# Side-chain chemistry of a minibinder against a response regulator receiver domain

A site that mixes exposed hydrophobic side chains with charged ones poses a double problem: a binder has to cover the nonpolar surface while leaving each nearby charge with either water or a partner. The target here, a response regulator receiver domain-containing protein from Dichotomicrobium thermohalophilum, presented such a site along a helix and its neighbouring loops.

Target sequence: MAIVNTTKRDTGLSGFRVLIVEDDFLLASYIAKLLENEGCRIVGLARSVDKALALVDNSMPEAAILDANLAGASTAPVAEALRARGVPFLLVTGYGENDLSAEVLRQAPRLEKPVQAEAMIRTLSALTRWAPRPPQPAPRQPTR

Starting binder, 64 residues: QSPELRLVRIIQPEPATDFEAGVKKYEALEKLYNSFSPEQKAEVADFMKLVRKNFEEYKKEEQQ

All structures, and all judgments of whether a swap strengthened, weakened or maintained binding, came from computation rather than measurement.

In the starting model, three binder helices lay against the target's Phe25, Leu26, Leu27 and Tyr30. Helix 1 supplied Val8, Ile11 and Gln12, helix 2 supplied Lys25 and Tyr26, and helix 3 contributed a long face running from Phe47 to Glu61. The target's Asp24, Lys33 and Arg47 formed a charged border. Each round applied its swaps to the best design so far and was compared with that design.

## The surface around target Phe25 and the Val115 loop

Round 1 combined Phe19→Ala with Tyr58→Phe and ranked better than the start, so both swaps were carried forward. Position 19, in helix 2, had no lasting contact with the target in either form. In helix 3, Phe58 lay against target Phe25 and Arg47 as the tyrosine had. Elsewhere, binder Glu62 gained a salt bridge to target Arg47 and binder Tyr26 reached target Leu26, while the Ala16 backbone lost its hydrogen bond to target Asp24. A less polar ring may have suited position 58, but neither swap was tested alone.

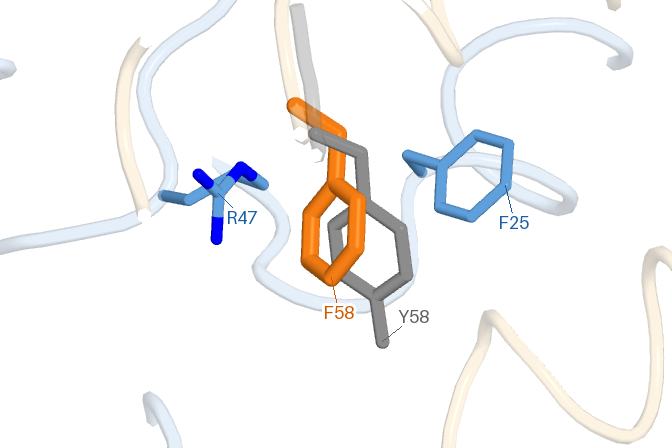
Tyr58→Phe beside target Phe25 and Arg47, with the old side chain in gray, the new one in orange and target residues in blue. In every panel, a dashed line is a polar contact in that particular model; the text goes by what most predictions agree on, which may be fewer bonds.

Gln12→Trp and Val23→Ile, in round 2, were predicted to impair binding severely. Gln12 had rested against target Leu27, Pro114 and Val115 and hydrogen-bonded to the Val115 backbone; tryptophan kept only the Pro114 contact. In helix 2, position 23 lost a glancing contact with target Phe25. The likelier cause was that a bulky indole could not replace the slender, hydrogen-bonding glutamine. Neither swap was kept.

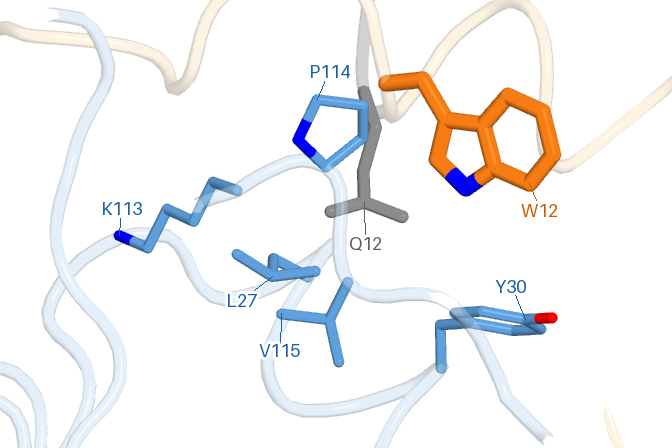
Gln12→Trp with target Leu27, Tyr30, Lys113, Pro114 and Val115.

## The Ser29 face of the target helix and nearby loops

Round 3 introduced Lys25→Leu, Asn54→Lys and Phe58→Val, and the variant ranked far worse and was dropped. It could not be placed reliably on the target, so only the old contacts offered clues. Binder Lys25 had formed a salt bridge with target Asp24, Asn54 had hydrogen-bonded to target Ser29, and Phe58 had covered target Phe25 and Arg47. Losing the charge, the amide or the ring could each have contributed.

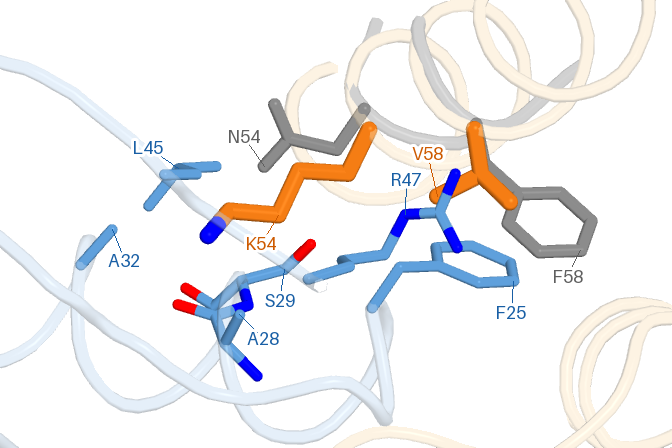
Asn54→Lys and Phe58→Val, overlaid on the earlier design's pose, with target Phe25, Ser29, Leu45 and Arg47.

The round 4 pair, Val8→Ser and Leu50→Pro, was predicted to be very harmful and was set aside. Ser8 still touched target Tyr30 and added a hydrogen bond to it, whereas Pro50 lost the leucine's contact with target Lys33. Proline lacks the backbone NH that a helix uses for hydrogen bonding, so it may also have disturbed helix 3.

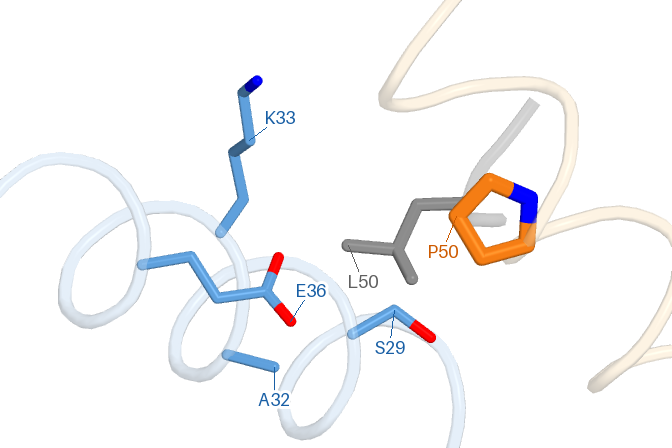
Leu50→Pro near target Ser29, Ala32, Lys33 and Glu36.

With Ala16→Leu and Asp46→Lys, round 5 ranked far worse, leaving the round 1 design in place. Ala16, in a binder loop, had touched target Tyr95, and Asp46 in helix 3 had grazed target Lys33. No dependable bound arrangement emerged for the variant. Crowding at the loop and repulsion between the lysines were both possible explanations.

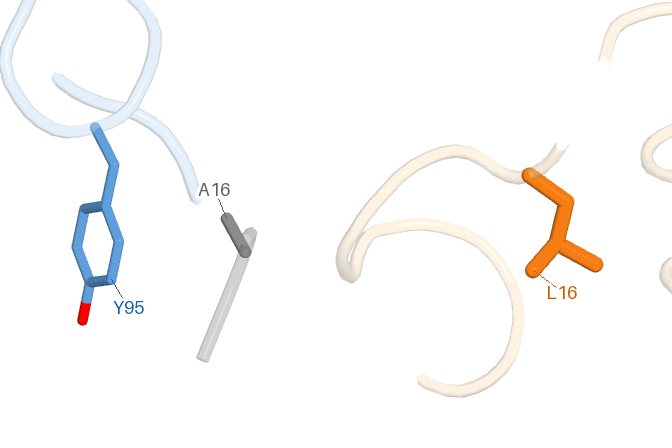
Ala16→Leu, overlaid on the earlier design's pose, beside target Tyr95.

Round 6 made the swaps Gln12→Glu and Phe58→Tyr, which were predicted to impair binding greatly and were not retained. Glu12 kept the contacts with target Pro114 and Val115, including the backbone hydrogen bond, but lost target Leu27. Tyr58 met the same partners as phenylalanine. Placing a charge among nonpolar groups was plausibly costly, although the restored hydroxyl at position 58 may have shared the blame.

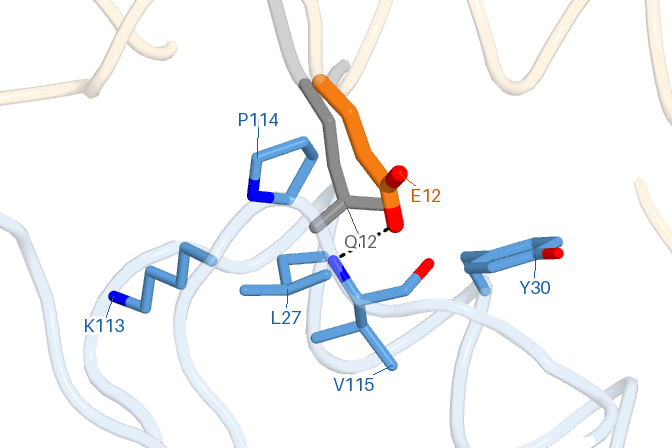
Gln12→Glu among target Leu27, Tyr30, Lys113, Pro114 and Val115.

Ile11→Lys and Asn54→Trp ranked far worse in round 7 and were discarded. Ile11 had nestled against target Leu26, Leu27 and Tyr30, whereas lysine found no stable partner. Trp54 exchanged the hydrogen bond to target Ser29 for packing against that residue and target Leu45. The binder shifted, and despite some new contacts, its Gln12 lost target Leu27, Pro114 and the bond to Val115. A charge on the hydrophobic patch, a large ring at position 54, or both may have displaced it.

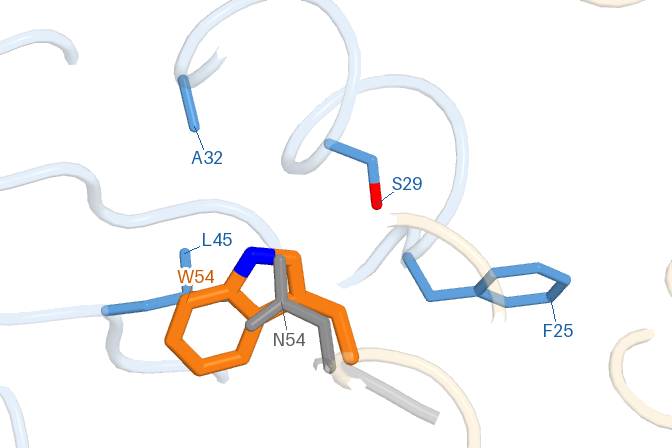
Asn54→Trp with target Phe25, Ser29, Ala32 and Leu45.

## The edge at target Tyr30 and Lys33

In round 8, Glu4→Phe and Leu29→Val were predicted to improve binding, and the variant became the best design so far. Glu4, in helix 1, had made no persistent contact, but phenylalanine lay against target Tyr30 and Lys33. An aromatic ring can pack against both a tyrosine and the hydrocarbon stem of a lysine. In helix 2, Val29 settled onto target Leu26, which the leucine had only brushed. Binder Gln12 also reached target Tyr30, and the Ala16 backbone regained its bond to target Asp24. Broader nonpolar coverage probably helped, though the credit could not be divided between the swaps.

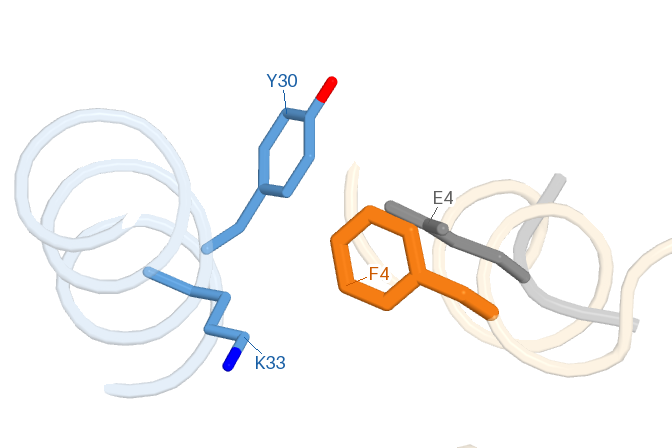
Glu4→Phe beside target Tyr30 and Lys33.

Round 9 paired Ala16→Ile with Leu50→Phe; the result ranked far worse and was not pursued. Ala16 had supplied the backbone bond to target Asp24, and Leu50 had lain across target Ser29 and Lys33. The variant's position on the target was uncertain. As in round 5, a larger residue at position 16 accompanied a large setback, which suggested limited room there without isolating the cause.

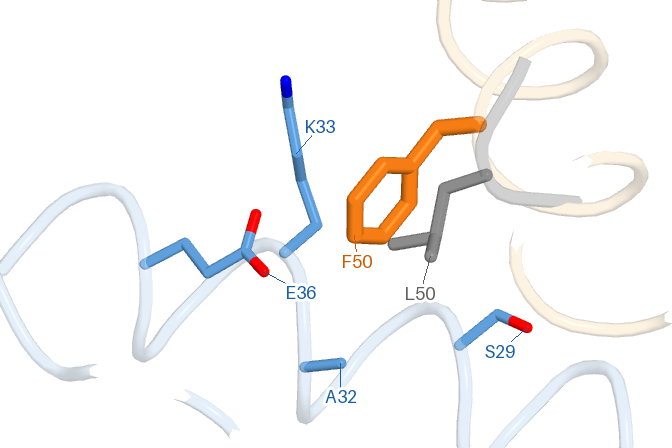
Leu50→Phe near target Ser29, Ala32, Lys33 and Glu36.

## The hydrophobic centre, target Phe25 to Leu27

Round 10 brought Pro13→Ala, Lys31→Ala and Phe55→Tyr, which together ranked better and were all adopted. Positions 13 and 31, in helices 1 and 2, had no sustained target contact before or after. Tyr55 in helix 3 lay on target Phe25 as phenylalanine had, while binder Asn54 lost its contact with that ring. The contacts did not explain the gain. Alanine favors helices, so an effect on the binder's own fold was one possibility.

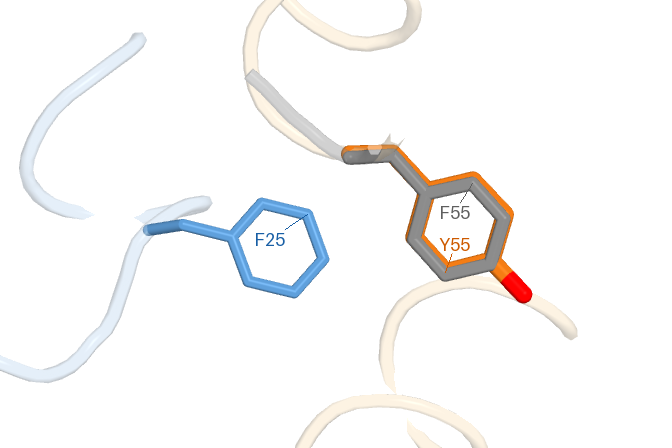
Phe55→Tyr next to target Phe25.

Arg6→Gln and Gly22→Ser were predicted to be harmless in round 11, ranking about level with the best design so far. Position 6 in helix 1 made no regular target contact either way. Ser22 in helix 2 rested on target Phe25, where glycine had only skimmed target Phe25 and Leu26. A small side chain apparently fitted there, but the pair offered no advantage and was not carried forward.

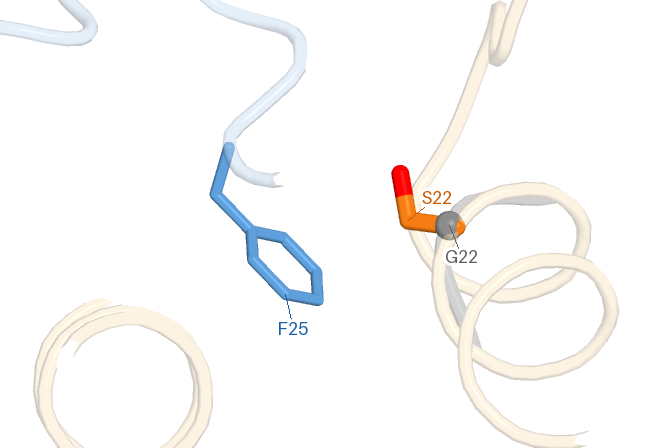
Gly22→Ser next to target Phe25.

Round 12, with Ile11→Trp and Asn54→Asp, ranked far worse and was rejected. Ile11 had covered target Leu26 and Leu27, and Asn54 had bonded to target Ser29; the new complex was too uncertain for its contacts to be read. Tryptophan may have been too large for the isoleucine's space, or aspartate may have brought an unpaired charge into the interface.

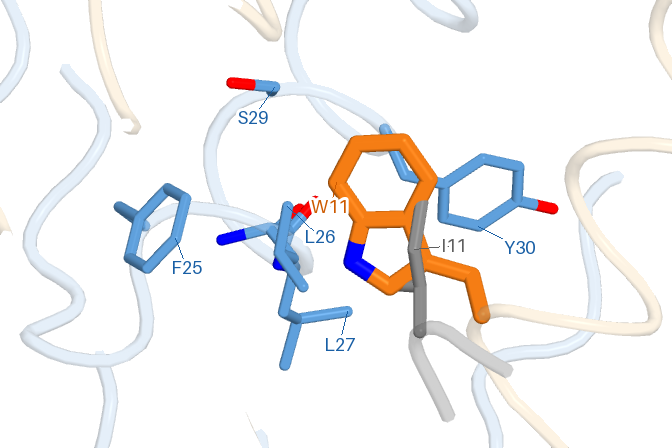
Ile11→Trp with target Phe25, Leu26, Leu27, Ser29 and Tyr30.

The neighbouring swaps Lys25→Ile and Tyr26→Glu, in round 13, were predicted to be highly harmful and were dropped. Binder Ile25 lost the salt bridge to target Asp24 and scarcely reached target Leu26. Binder Glu26 still touched target Phe25 but no longer target Leu26. Farther away, the bridge from binder Glu61 to target Arg47 disappeared. Lysine had probably suited its place by pairing a charged tip with a nonpolar stem, and glutamate was likely a poor substitute for a ring on this hydrophobic surface.

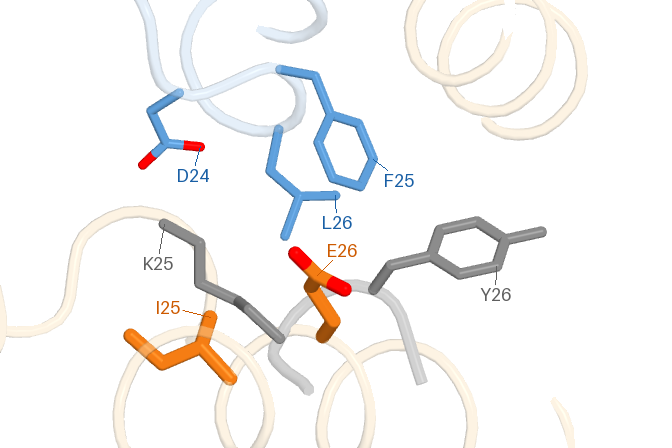
Lys25→Ile and Tyr26→Glu with target Asp24, Phe25 and Leu26.

## Binder helix 3 and the target's charged border

Round 14 tested Leu50→Lys with Glu61→Leu and ranked worse, so the round 10 design stood. Lys50 stayed on target Ser29 and formed a salt bridge with target Glu36, but gave up the packing against target Lys33. Leu61 lost the glutamate's bridges to target Arg47 and Lys51. The new ion pair apparently did not repay these losses.

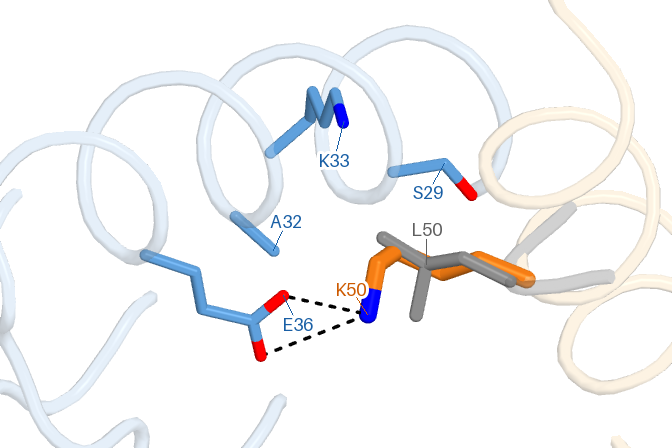
Leu50→Lys near target Ser29, Ala32, Lys33 and Glu36.

In round 15, Tyr55→Glu and Phe58→Arg were predicted to impair binding sharply, and neither was kept. Both rings had lain against target Phe25, and the variant had no trustworthy placement. Charged side chains presumably covered that hydrophobic ring poorly, and Arg58 may also have been repelled by target Arg47.

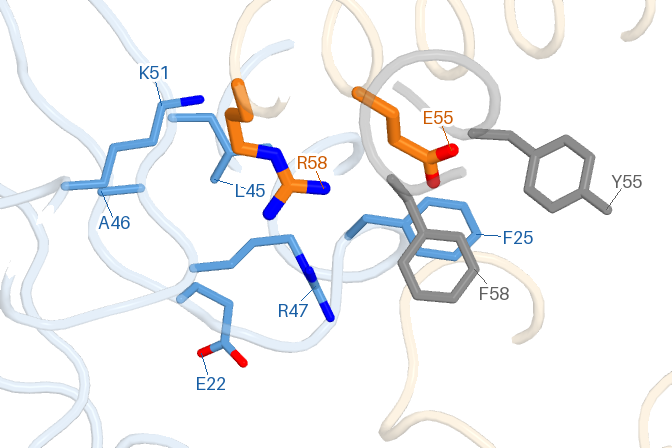
Tyr55→Glu and Phe58→Arg, overlaid on the earlier design's pose, with target Glu22, Phe25, Leu45, Arg47 and Lys51.

Val51→Ile and Tyr55→Phe left the ranking essentially unchanged in round 16 and were not adopted. Position 51 still met target Leu26, and position 55 still met target Phe25. Unless the swaps offset each other, an extra methylene group was tolerated at 51 and the hydroxyl at 55 mattered little, which cautioned against crediting tyrosine for the gain in round 10.

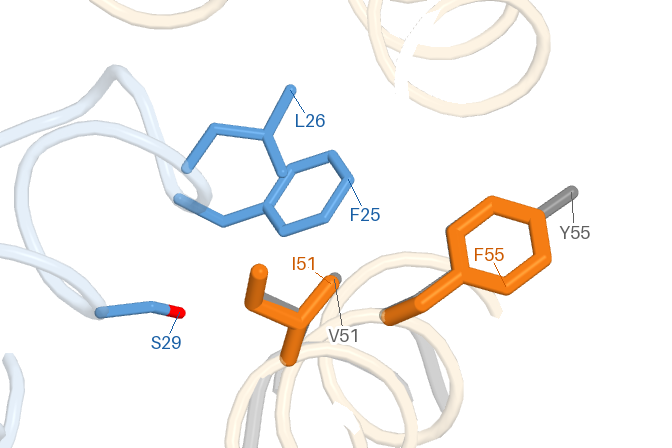
Val51→Ile and Tyr55→Phe with target Phe25, Leu26 and Ser29.

Round 17 joined Ile11→Thr to Glu62→Lys, a combination that ranked far worse and was set aside. The smaller, more polar Thr11 kept target Leu26 but lost target Leu27. At the end of helix 3, Lys62 lost the salt bridge to target Arg47 and found no other partner. Reduced nonpolar coverage and the charge reversal could both have contributed.

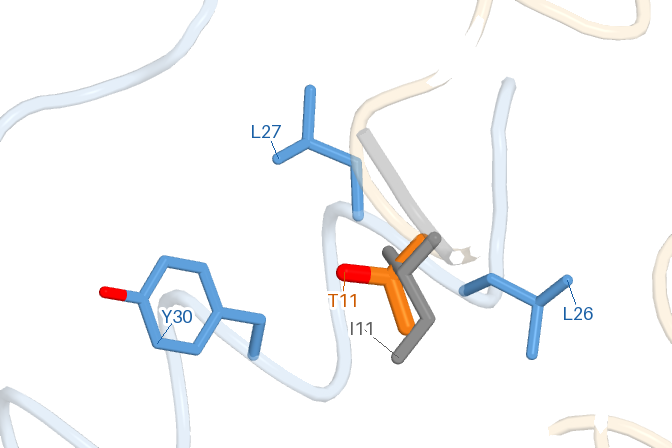
Ile11→Thr with target Leu26, Leu27 and Tyr30.

## The interface as a whole

The best design overall came from round 10. It ranked far better than the start, and its interface was predicted with confidence. It carried Glu4→Phe, Pro13→Ala, Phe19→Ala, Leu29→Val, Lys31→Ala, Phe55→Tyr and Tyr58→Phe.

Final binder: QSPFLRLVRIIQAEPATDAEAGVKKYEAVEALYNSFSPEQKAEVADFMKLVRKNYEEFKKEEQQ

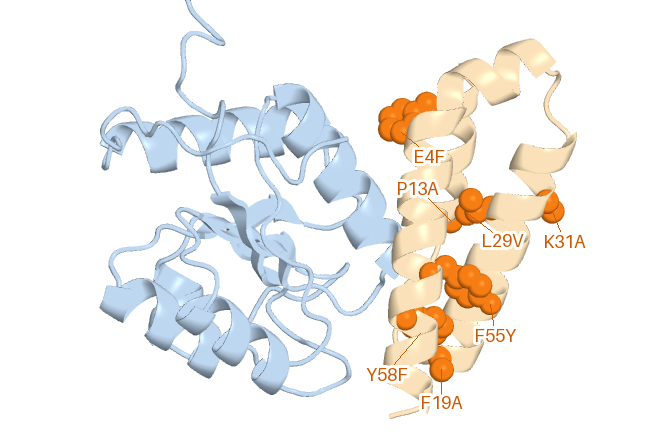
The whole final complex, with the target in pale blue, the binder in pale orange and side chains that differ from the start as orange spheres.

Because swaps always came in groups, the preferences of single positions remained inferences. At the centre, the predictions favored aromatic rings at binder positions 26, 55 and 58 around target Phe25, with either phenylalanine or tyrosine at 55. They favored compact aliphatic side chains at 11, 29 and 51 over target Leu26, with Ile11 also spanning target Leu27. Binder Phe4, Val8, Phe47 and Leu50 extended the nonpolar cover across target Tyr30 and Lys33.

Around this core, the favored design matched each polar group to a partner: neutral Gln12 to the target's Val115 backbone, Asn54 to target Ser29, Lys25 and the Ala16 backbone to target Asp24, and Glu61 and Glu62 to the basic patch at target Arg47 and Lys51. The predictions disfavored variants that put charges in place of the central hydrophobic residues, added bulk at binder positions 11, 12, 16 or 54, placed proline within helix 3, or removed the salt bridges at the border.